The starting design was a 63-residue, three-helix minibinder directed at an ECF-subfamily sigma-24 subunit of RNA polymerase from Verrucomicrobiota.

Target sequence: MDPQLPSEPWRTWLEAGARRFLLFARDQTRSEADARDVLQEALFESWRRHGHAPPPEALVFATIRRRAIDLARREQRRERRELAAPEWFGTQSEEPGLDAELEHAVKALPPHLREVVVLKIWSALTFQQIADTLGMPLNTAASRYRYALEHLRESLKELRP

Starting binder: SEAEILERKPAEAEERWRNSRSEEDDADAFKDWAGFVVRLPDVRAEANGEPTFSEIGMQVLFG

Predicted starting complex, target first:
Amino acid sequence: MDPQLPSEPWRTWLEAGARRFLLFARDQTRSEADARDVLQEALFESWRRHGHAPPPEALVFATIRRRAIDLARREQRRERRELAAPEWFGTQSEEPGLDAELEHAVKALPPHLREVVVLKIWSALTFQQIADTLGMPLNTAASRYRYALEHLRESLKELRP
Amino acid sequence: SEAEILERKPAEAEERWRNSRSEEDDADAFKDWAGFVVRLPDVRAEANGEPTFSEIGMQVLFG
């Protein structure tokens, strides 16, 4: 009937959340190009399934993870990778030392801890949503988060206000 | 070029999508629009007064 643009709530929702989705996509992939491709495909899949209303954010994060896993399996077979690590937090210009140190500490976490930290701190998911997204028990998500926070606090203690 | 990328805007892709007449054109137009949205720099958060990722992280870590 009507050719449909993404609804106005959908566009507003995406514009508000895109940087958080992209941060998780960066965590889950090995290059900026892959992160953006995975996110774009996850958004398209979500739009097709949910149409005029924005989906729950947790479903988008789960879709990003599933597509990132599928991509990683395909790239193992092709063995093509970017070597440079992209910036995740963006260049904020006025405090690049702080941005760089926090970003470095997060990137240095083991991947299974880092994914929980990213989803909890910057994606603002509940531990149940994290558990569902990552396919792990709720108590495992909570324990990994606490352990990772202790590690980050120690690594960054000199930046404490 | 970098300038060409920065000059493209989601509104242009949205206009193309609004004008499409087929399911294949709709899918292609949506992917272009989503691609532009996700390629924008994160500078809009600062312009809107939202906290940066670093500010959020430091608040969680150190209160």

Every structure and outcome here reflects a prediction model's view of the interface, not a laboratory measurement.

The binder's first two helices lay against the target's N-terminal region, with binder F30 and W33 meeting a hydrophobic patch around target W10. A loop passed target R19 and led into the third helix, which stretched from target W122 toward the target's C-terminus. Each mutant was made from the best design so far, called the parent sequence, and compared with it. Substituted positions always belong to the binder.

## Mutant 1: positions 60 and 62

The first mutant combined V to L at position 60 with F to I at position 62, both in the third helix. V60 had rested on target I121 and made a backbone hydrogen bond with target R153, while F62 lay against target R153, L156, R160 and P161.

Given these substitutions, predicted binding dropped sharply, and the parent sequence was kept. The model could no longer place the binder reliably. Even conservative changes alter side-chain shape and may spoil a close fit, but this pair could not show which was responsible.

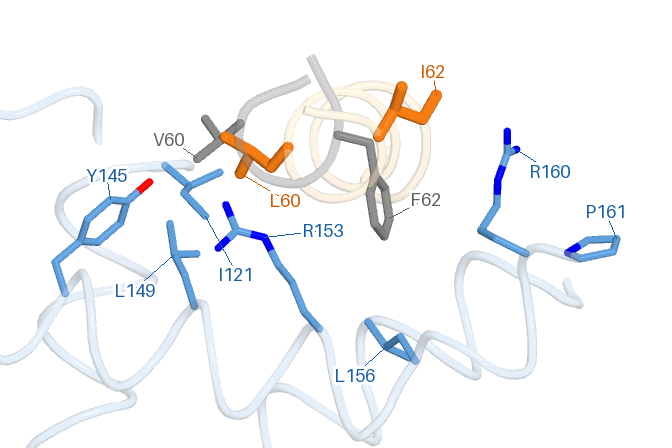
V to L at position 60 and F to I at position 62 near target I121, R153 and R160, with old side chains gray, new ones orange and target residues blue. In every panel, a dashed line is a polar contact in that particular model; the discussion ignores those that don't recur across predictions.

## Mutant 2: position 41

Next came P to G at position 41, in the second helix, where the proline had no consistent contact with the target.

With glycine engineered in, the target was predicted to find the binder a tighter partner, and this mutant became the parent sequence. G41 only grazed target R19. Binder K31 gained packing against target Q40, and binder R39 left target R36. The benefit probably arose in the backbone, since proline lacks the amide hydrogen that a helix needs and removing it may have eased a distortion.

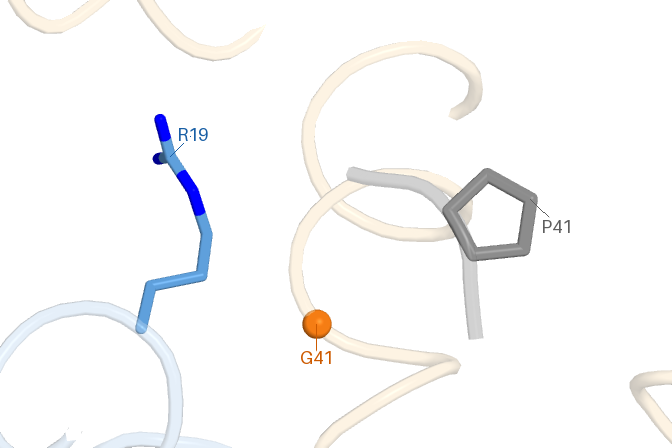
P to G at position 41, with the two binders overlaid beside target R19.

## Mutant 3: positions 37 and 51

This mutant paired V to M at position 37 with P to Q at position 51. V37, in the second helix, had touched target L14 and E15, and P51, in the loop, had brushed target R19.

Our model suggested that the pair did not appreciably affect recognition of the target, and neither was kept. M37 additionally reached target R11, and Q51 made a backbone hydrogen bond with target R19. These added contacts brought no evident advantage.

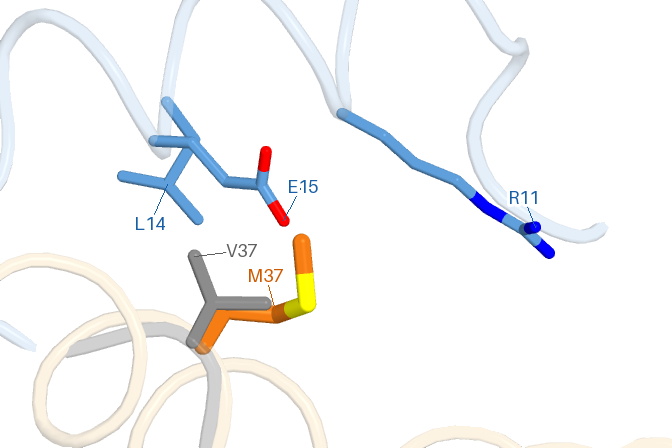
V to M at position 37, with target R11, L14 and E15.

## Mutant 4: position 34

The substitution here was A to R at position 34, midway along the second helix. The alanine had made light contact with target L14 and L43.

For this variant, the computed strength of binding shrank drastically, and it was discarded. No dependable bound arrangement emerged. A long, charged side chain probably could not fit where a methyl group had faced two leucines. A residue with little contact can still matter by being small.

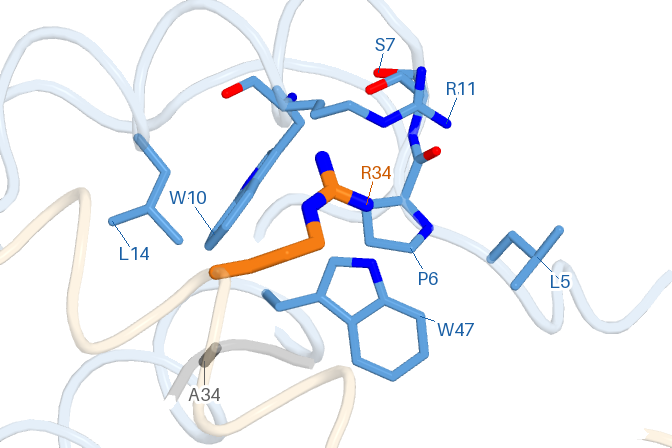
A to R at position 34, overlaid on the parent complex near target W10, R11, L14 and W47.

## Mutant 5: positions 17 and 18

The first helix received W to N at position 17 and R to V at position 18. W17 had lain against target Q4, L5, P6 and W47, and R18 against target L5.

Versus the parent sequence, the mutant was predicted to bind about equally well, and it was not adopted. Neither new residue held a steady contact, and binder E14 lost its salt bridge to target R11, although binder W33 picked up target L5. This edge of the interface apparently contributed less than its contacts implied.

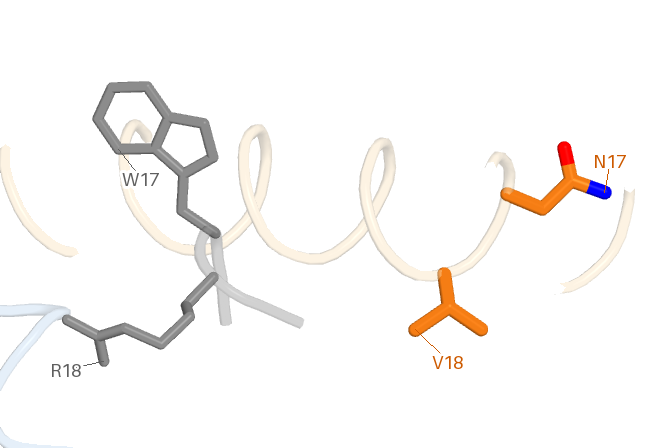
W to N at position 17 and R to V at position 18, with the two binders overlaid.

## Mutant 6: positions 27 and 42

The second helix took A to R at position 27 and D to I at position 42. A27 had touched target F44, and D42 had formed a salt bridge with target R19.

Given both substitutions, modelled binding rose, and they were carried forward. R27 kept the contact with target F44 and added a salt bridge to target E41, while I42 leaned on target R19. Binder K31 gained a salt bridge to target D37, and binder P10 and V37 met target R11. Arginine plausibly suited the acidic patch, and isoleucine the aliphatic stem of target R19, but their contributions could not be separated.

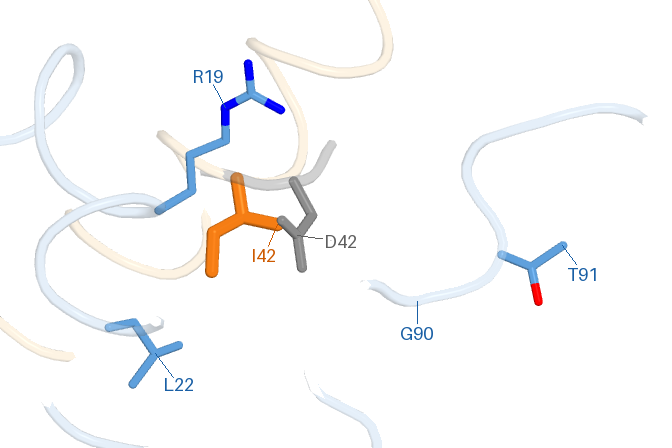
D to I at position 42, with target R19, L22, G90 and T91.

## Mutant 7: position 30

This mutant carried F to D at position 30. From the second helix, F30 had nestled among target P6, W10, L43, F44 and W47.

With aspartate there, the target was expected to find the binder a far looser partner, so the parent sequence stood. The model failed to settle on a trustworthy complex. The likely cause was the loss of aromatic packing, compounded by the cost of burying a carboxylate among nonpolar side chains.

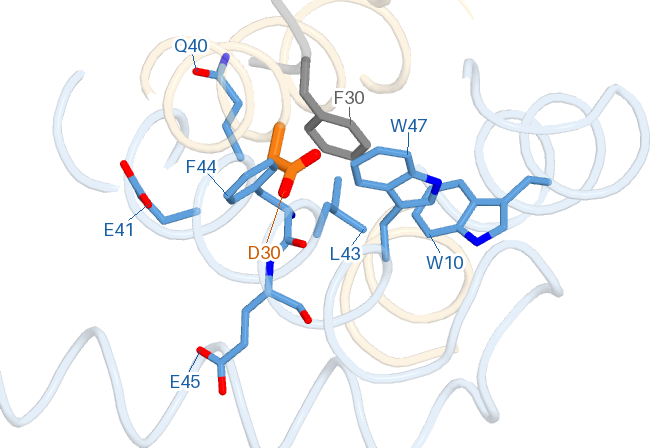
F to D at position 30, overlaid on the parent complex near target W10, L43, F44 and W47.

## Mutant 8: positions 10 and 26

P to I at position 10 accompanied D to Q at position 26. P10, in the first helix, had contacted target R11, while D26, in the second, had skimmed target P3 and F44.

Our model suggested that the pair enhanced recognition of the target, and both entered the parent sequence. I10 stayed against target R11, Q26 settled onto target P3, and binder E7 gained a salt bridge to target R11. Replacing proline may have regularized the first helix, though the glutamine could also have contributed.

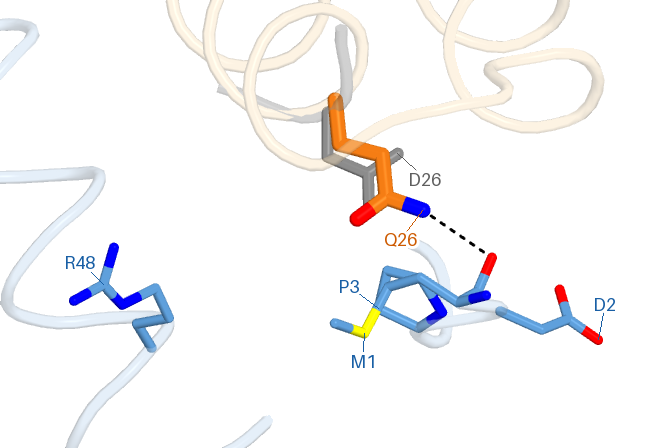
D to Q at position 26, with target M1, D2, P3 and R48.

## Mutant 9: positions 17 and 38

Here W to I at position 17 was joined by V to A at position 38. W17 had covered target Q4, L5, P6 and W47, and V38, in the second helix, had met target L14, A18 and L39.

For this variant, the predicted strength of binding persisted, and the parent sequence was retained. I17 touched only target L5, and A38 scarcely reached target A18. Binder Q26 gained a hydrogen bond to target R48, while binder A45 lost target R19. Both sites seemed to tolerate a smaller nonpolar residue.

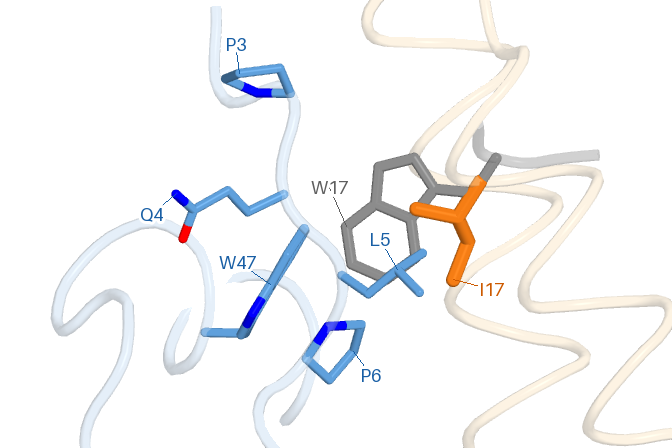
W to I at position 17, with target Q4, L5, P6 and W47.

## Mutant 10: position 57

The third helix received G to Y at position 57. The glycine had sat just within reach of target L102, I121 and W122.

Versus the parent sequence, this mutant was computed to bind worse, and it was set aside. Y57 packed against target L102, V106 and I121, and its neighbors gained contacts with target L98 and L149. However, the backbone hydrogen bonds from binder F53 to target W122 and from binder V60 to target R153 disappeared, as did the packing of binder S54 on target D99. The bulky ring probably shifted the helix out of its seat.

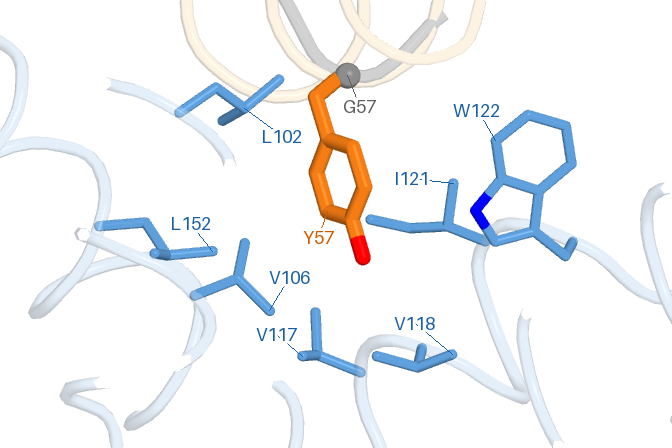
G to Y at position 57, with target L102, V106, I121 and W122.

## Mutant 11: positions 17 and 26

W to I at position 17 returned, now with Q to E at position 26. W17 had spanned target Q4 through P6 and W47, and Q26 had rested on target P3.

Given these substitutions, predicted binding stayed level, and neither was kept. I17 held only target L5, while E26 touched target W47 and formed a salt bridge with target R48. That bridge may have offset the lost packing, or both changes may have mattered little.

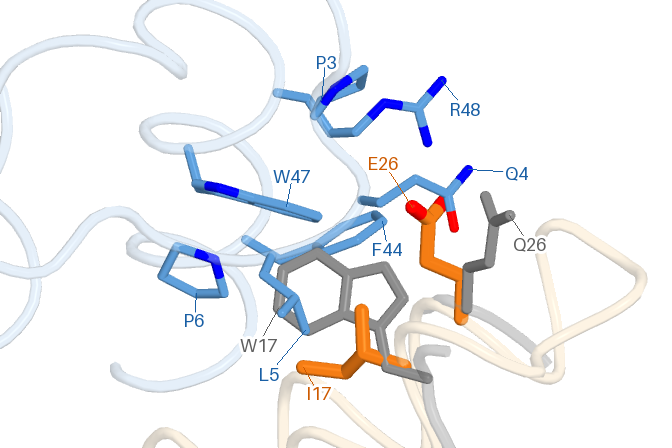
W to I at position 17 and Q to E at position 26, with target P3, L5, W47 and R48.

## Mutant 12: positions 26 and 38

This mutant combined Q to Y at position 26 with V to A at position 38. Q26 had contacted target P3, and V38 target L14, A18 and L39.

With both engineered in, the target was predicted to find the binder an essentially unchanged partner, so the parent sequence remained. Y26 spread across target P3, F44 and R48, A38 just brushed target A18, and binder A45 again lost target R19. Since the alanine had been tolerated before, the tyrosine's broader contact probably added little.

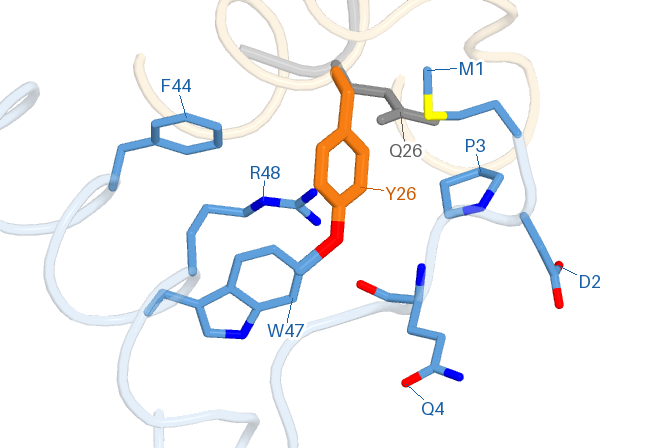
Q to Y at position 26, with target P3, F44, W47 and R48.

## Mutant 13: positions 46 and 62

E to A at position 46 came with F to I at position 62. E46, late in the second helix, had grazed target Q92, and F62 had lain along target R153, L156, R160 and P161.

Our model suggested that the pair left recognition of the target much as it was, and it was not carried forward. A46 had no stable contact, and I62 kept only target R160. Binder M58 traded target L159 for L102, and binder L61 reached target L156, perhaps compensating. This tolerance suggested that the first mutant had suffered from leucine at position 60, alone or in combination, although its parent sequence differed.

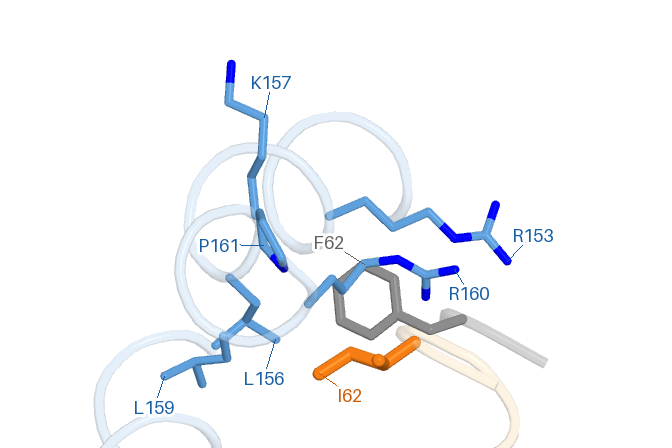
F to I at position 62, with target R153, L156, R160 and P161.

## Mutant 14: positions 17 and 26

W to I at position 17 was next paired with Q to K at position 26. As before, W17 had touched target Q4, L5, P6 and W47, and Q26 target P3.

For this variant, the modelled strength of binding held steady, and the parent sequence stayed. I17 contacted target L5, and K26 lay against target W47. Lysine and glutamate had now fared alike in the same background, suggesting that charge at position 26 mattered little.

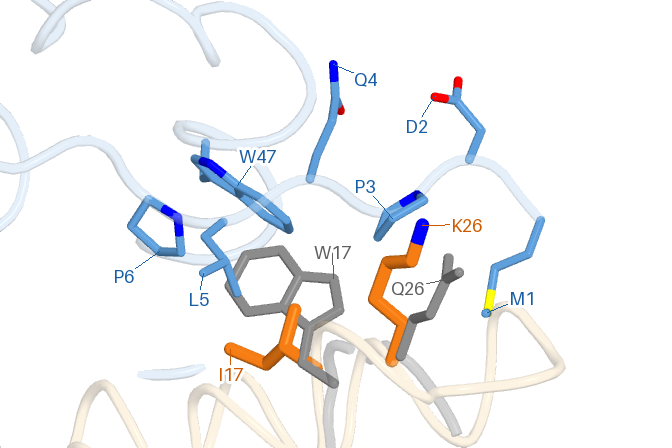
W to I at position 17 and Q to K at position 26, with target P3, L5, P6 and W47.

## Mutant 15: position 26

Q to R at position 26 was made alone, replacing the glutamine that had leaned on target P3.

Versus the parent sequence, the mutant was expected to bind about equally well, and glutamine was retained. R26 touched the same target proline. The contact probably needed only the aliphatic stretch that both side chains offer.

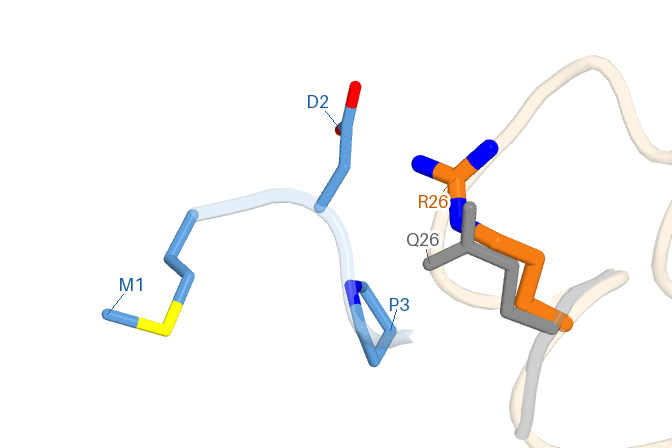
Q to R at position 26, with target M1, D2 and P3.

## Mutant 16: position 53

This mutant had F to M at position 53, at the start of the third helix. F53 had sat among target R19, R20, L23, F89 and W122, with a backbone hydrogen bond to that tryptophan.

Given methionine, computed binding stayed level, and the parent sequence was kept. M53 preserved the hydrogen bond and all the packing except that with target R20. Its flexible, nonpolar chain apparently filled much the same space as the ring.

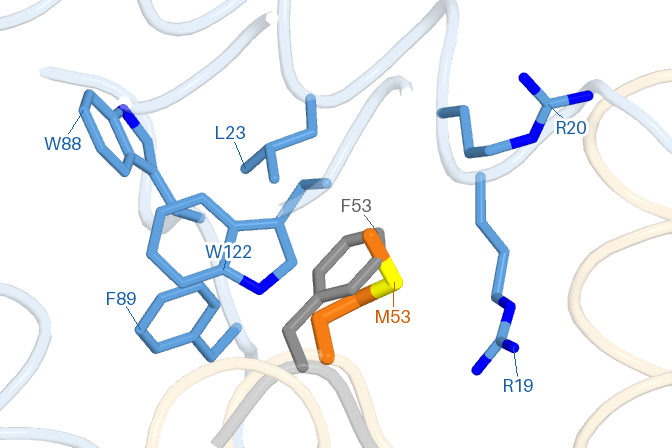
F to M at position 53, with target R19, L23, F89 and W122.

## The resulting design

The best design was mutant 8, predicted to bind far better than the start. It carried P to I at position 10, D to Q at position 26, A to R at position 27, P to G at position 41 and D to I at position 42.

Final binder: SEAEILERKIAEAEERWRNSRSEEDQRDAFKDWAGFVVRLGIVRAEANGEPTFSEIGMQVLFG

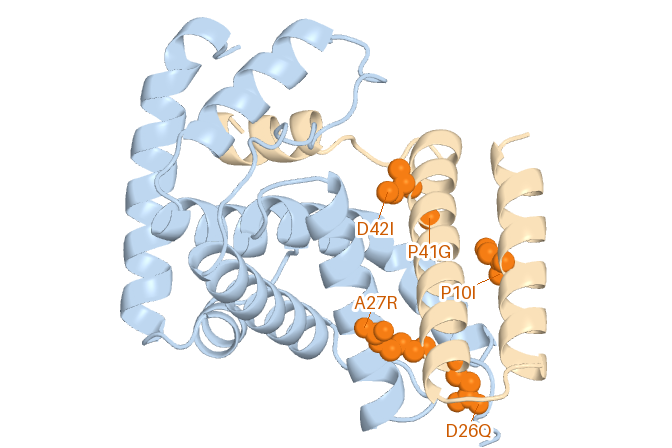
The whole final complex, with the target pale blue, the binder pale orange and side chains that differ from the start as orange spheres.

The predictions favored a hydrophobic face on the binder's second helix, with F30, W33 and V37 covering the patch around target W10, L14 and F44. Complementary charges bordered it: binder R27 and K31 met the acidic patch of target D37 and E41, while binder E7, R44 and E50 paired with target R11, E15 and R19, respectively. The favored design also had isoleucine at positions 10 and 42 against target arginines, though each arrived with a second substitution.

Along the third helix, the predictions favored a sizable nonpolar residue at position 53, where phenylalanine or methionine served, glycine over tyrosine at 57, and probably valine at 60, with the backbone hydrogen bonds to target W122 and R153 intact. Binder positions 17, 18, 26, 38 and 62 appeared more forgiving. The choices to avoid, by these predictions, were aspartate in the aromatic site at position 30, a long charged residue at 34, a bulky ring at 57, and proline within a helix at 41 and possibly at 10.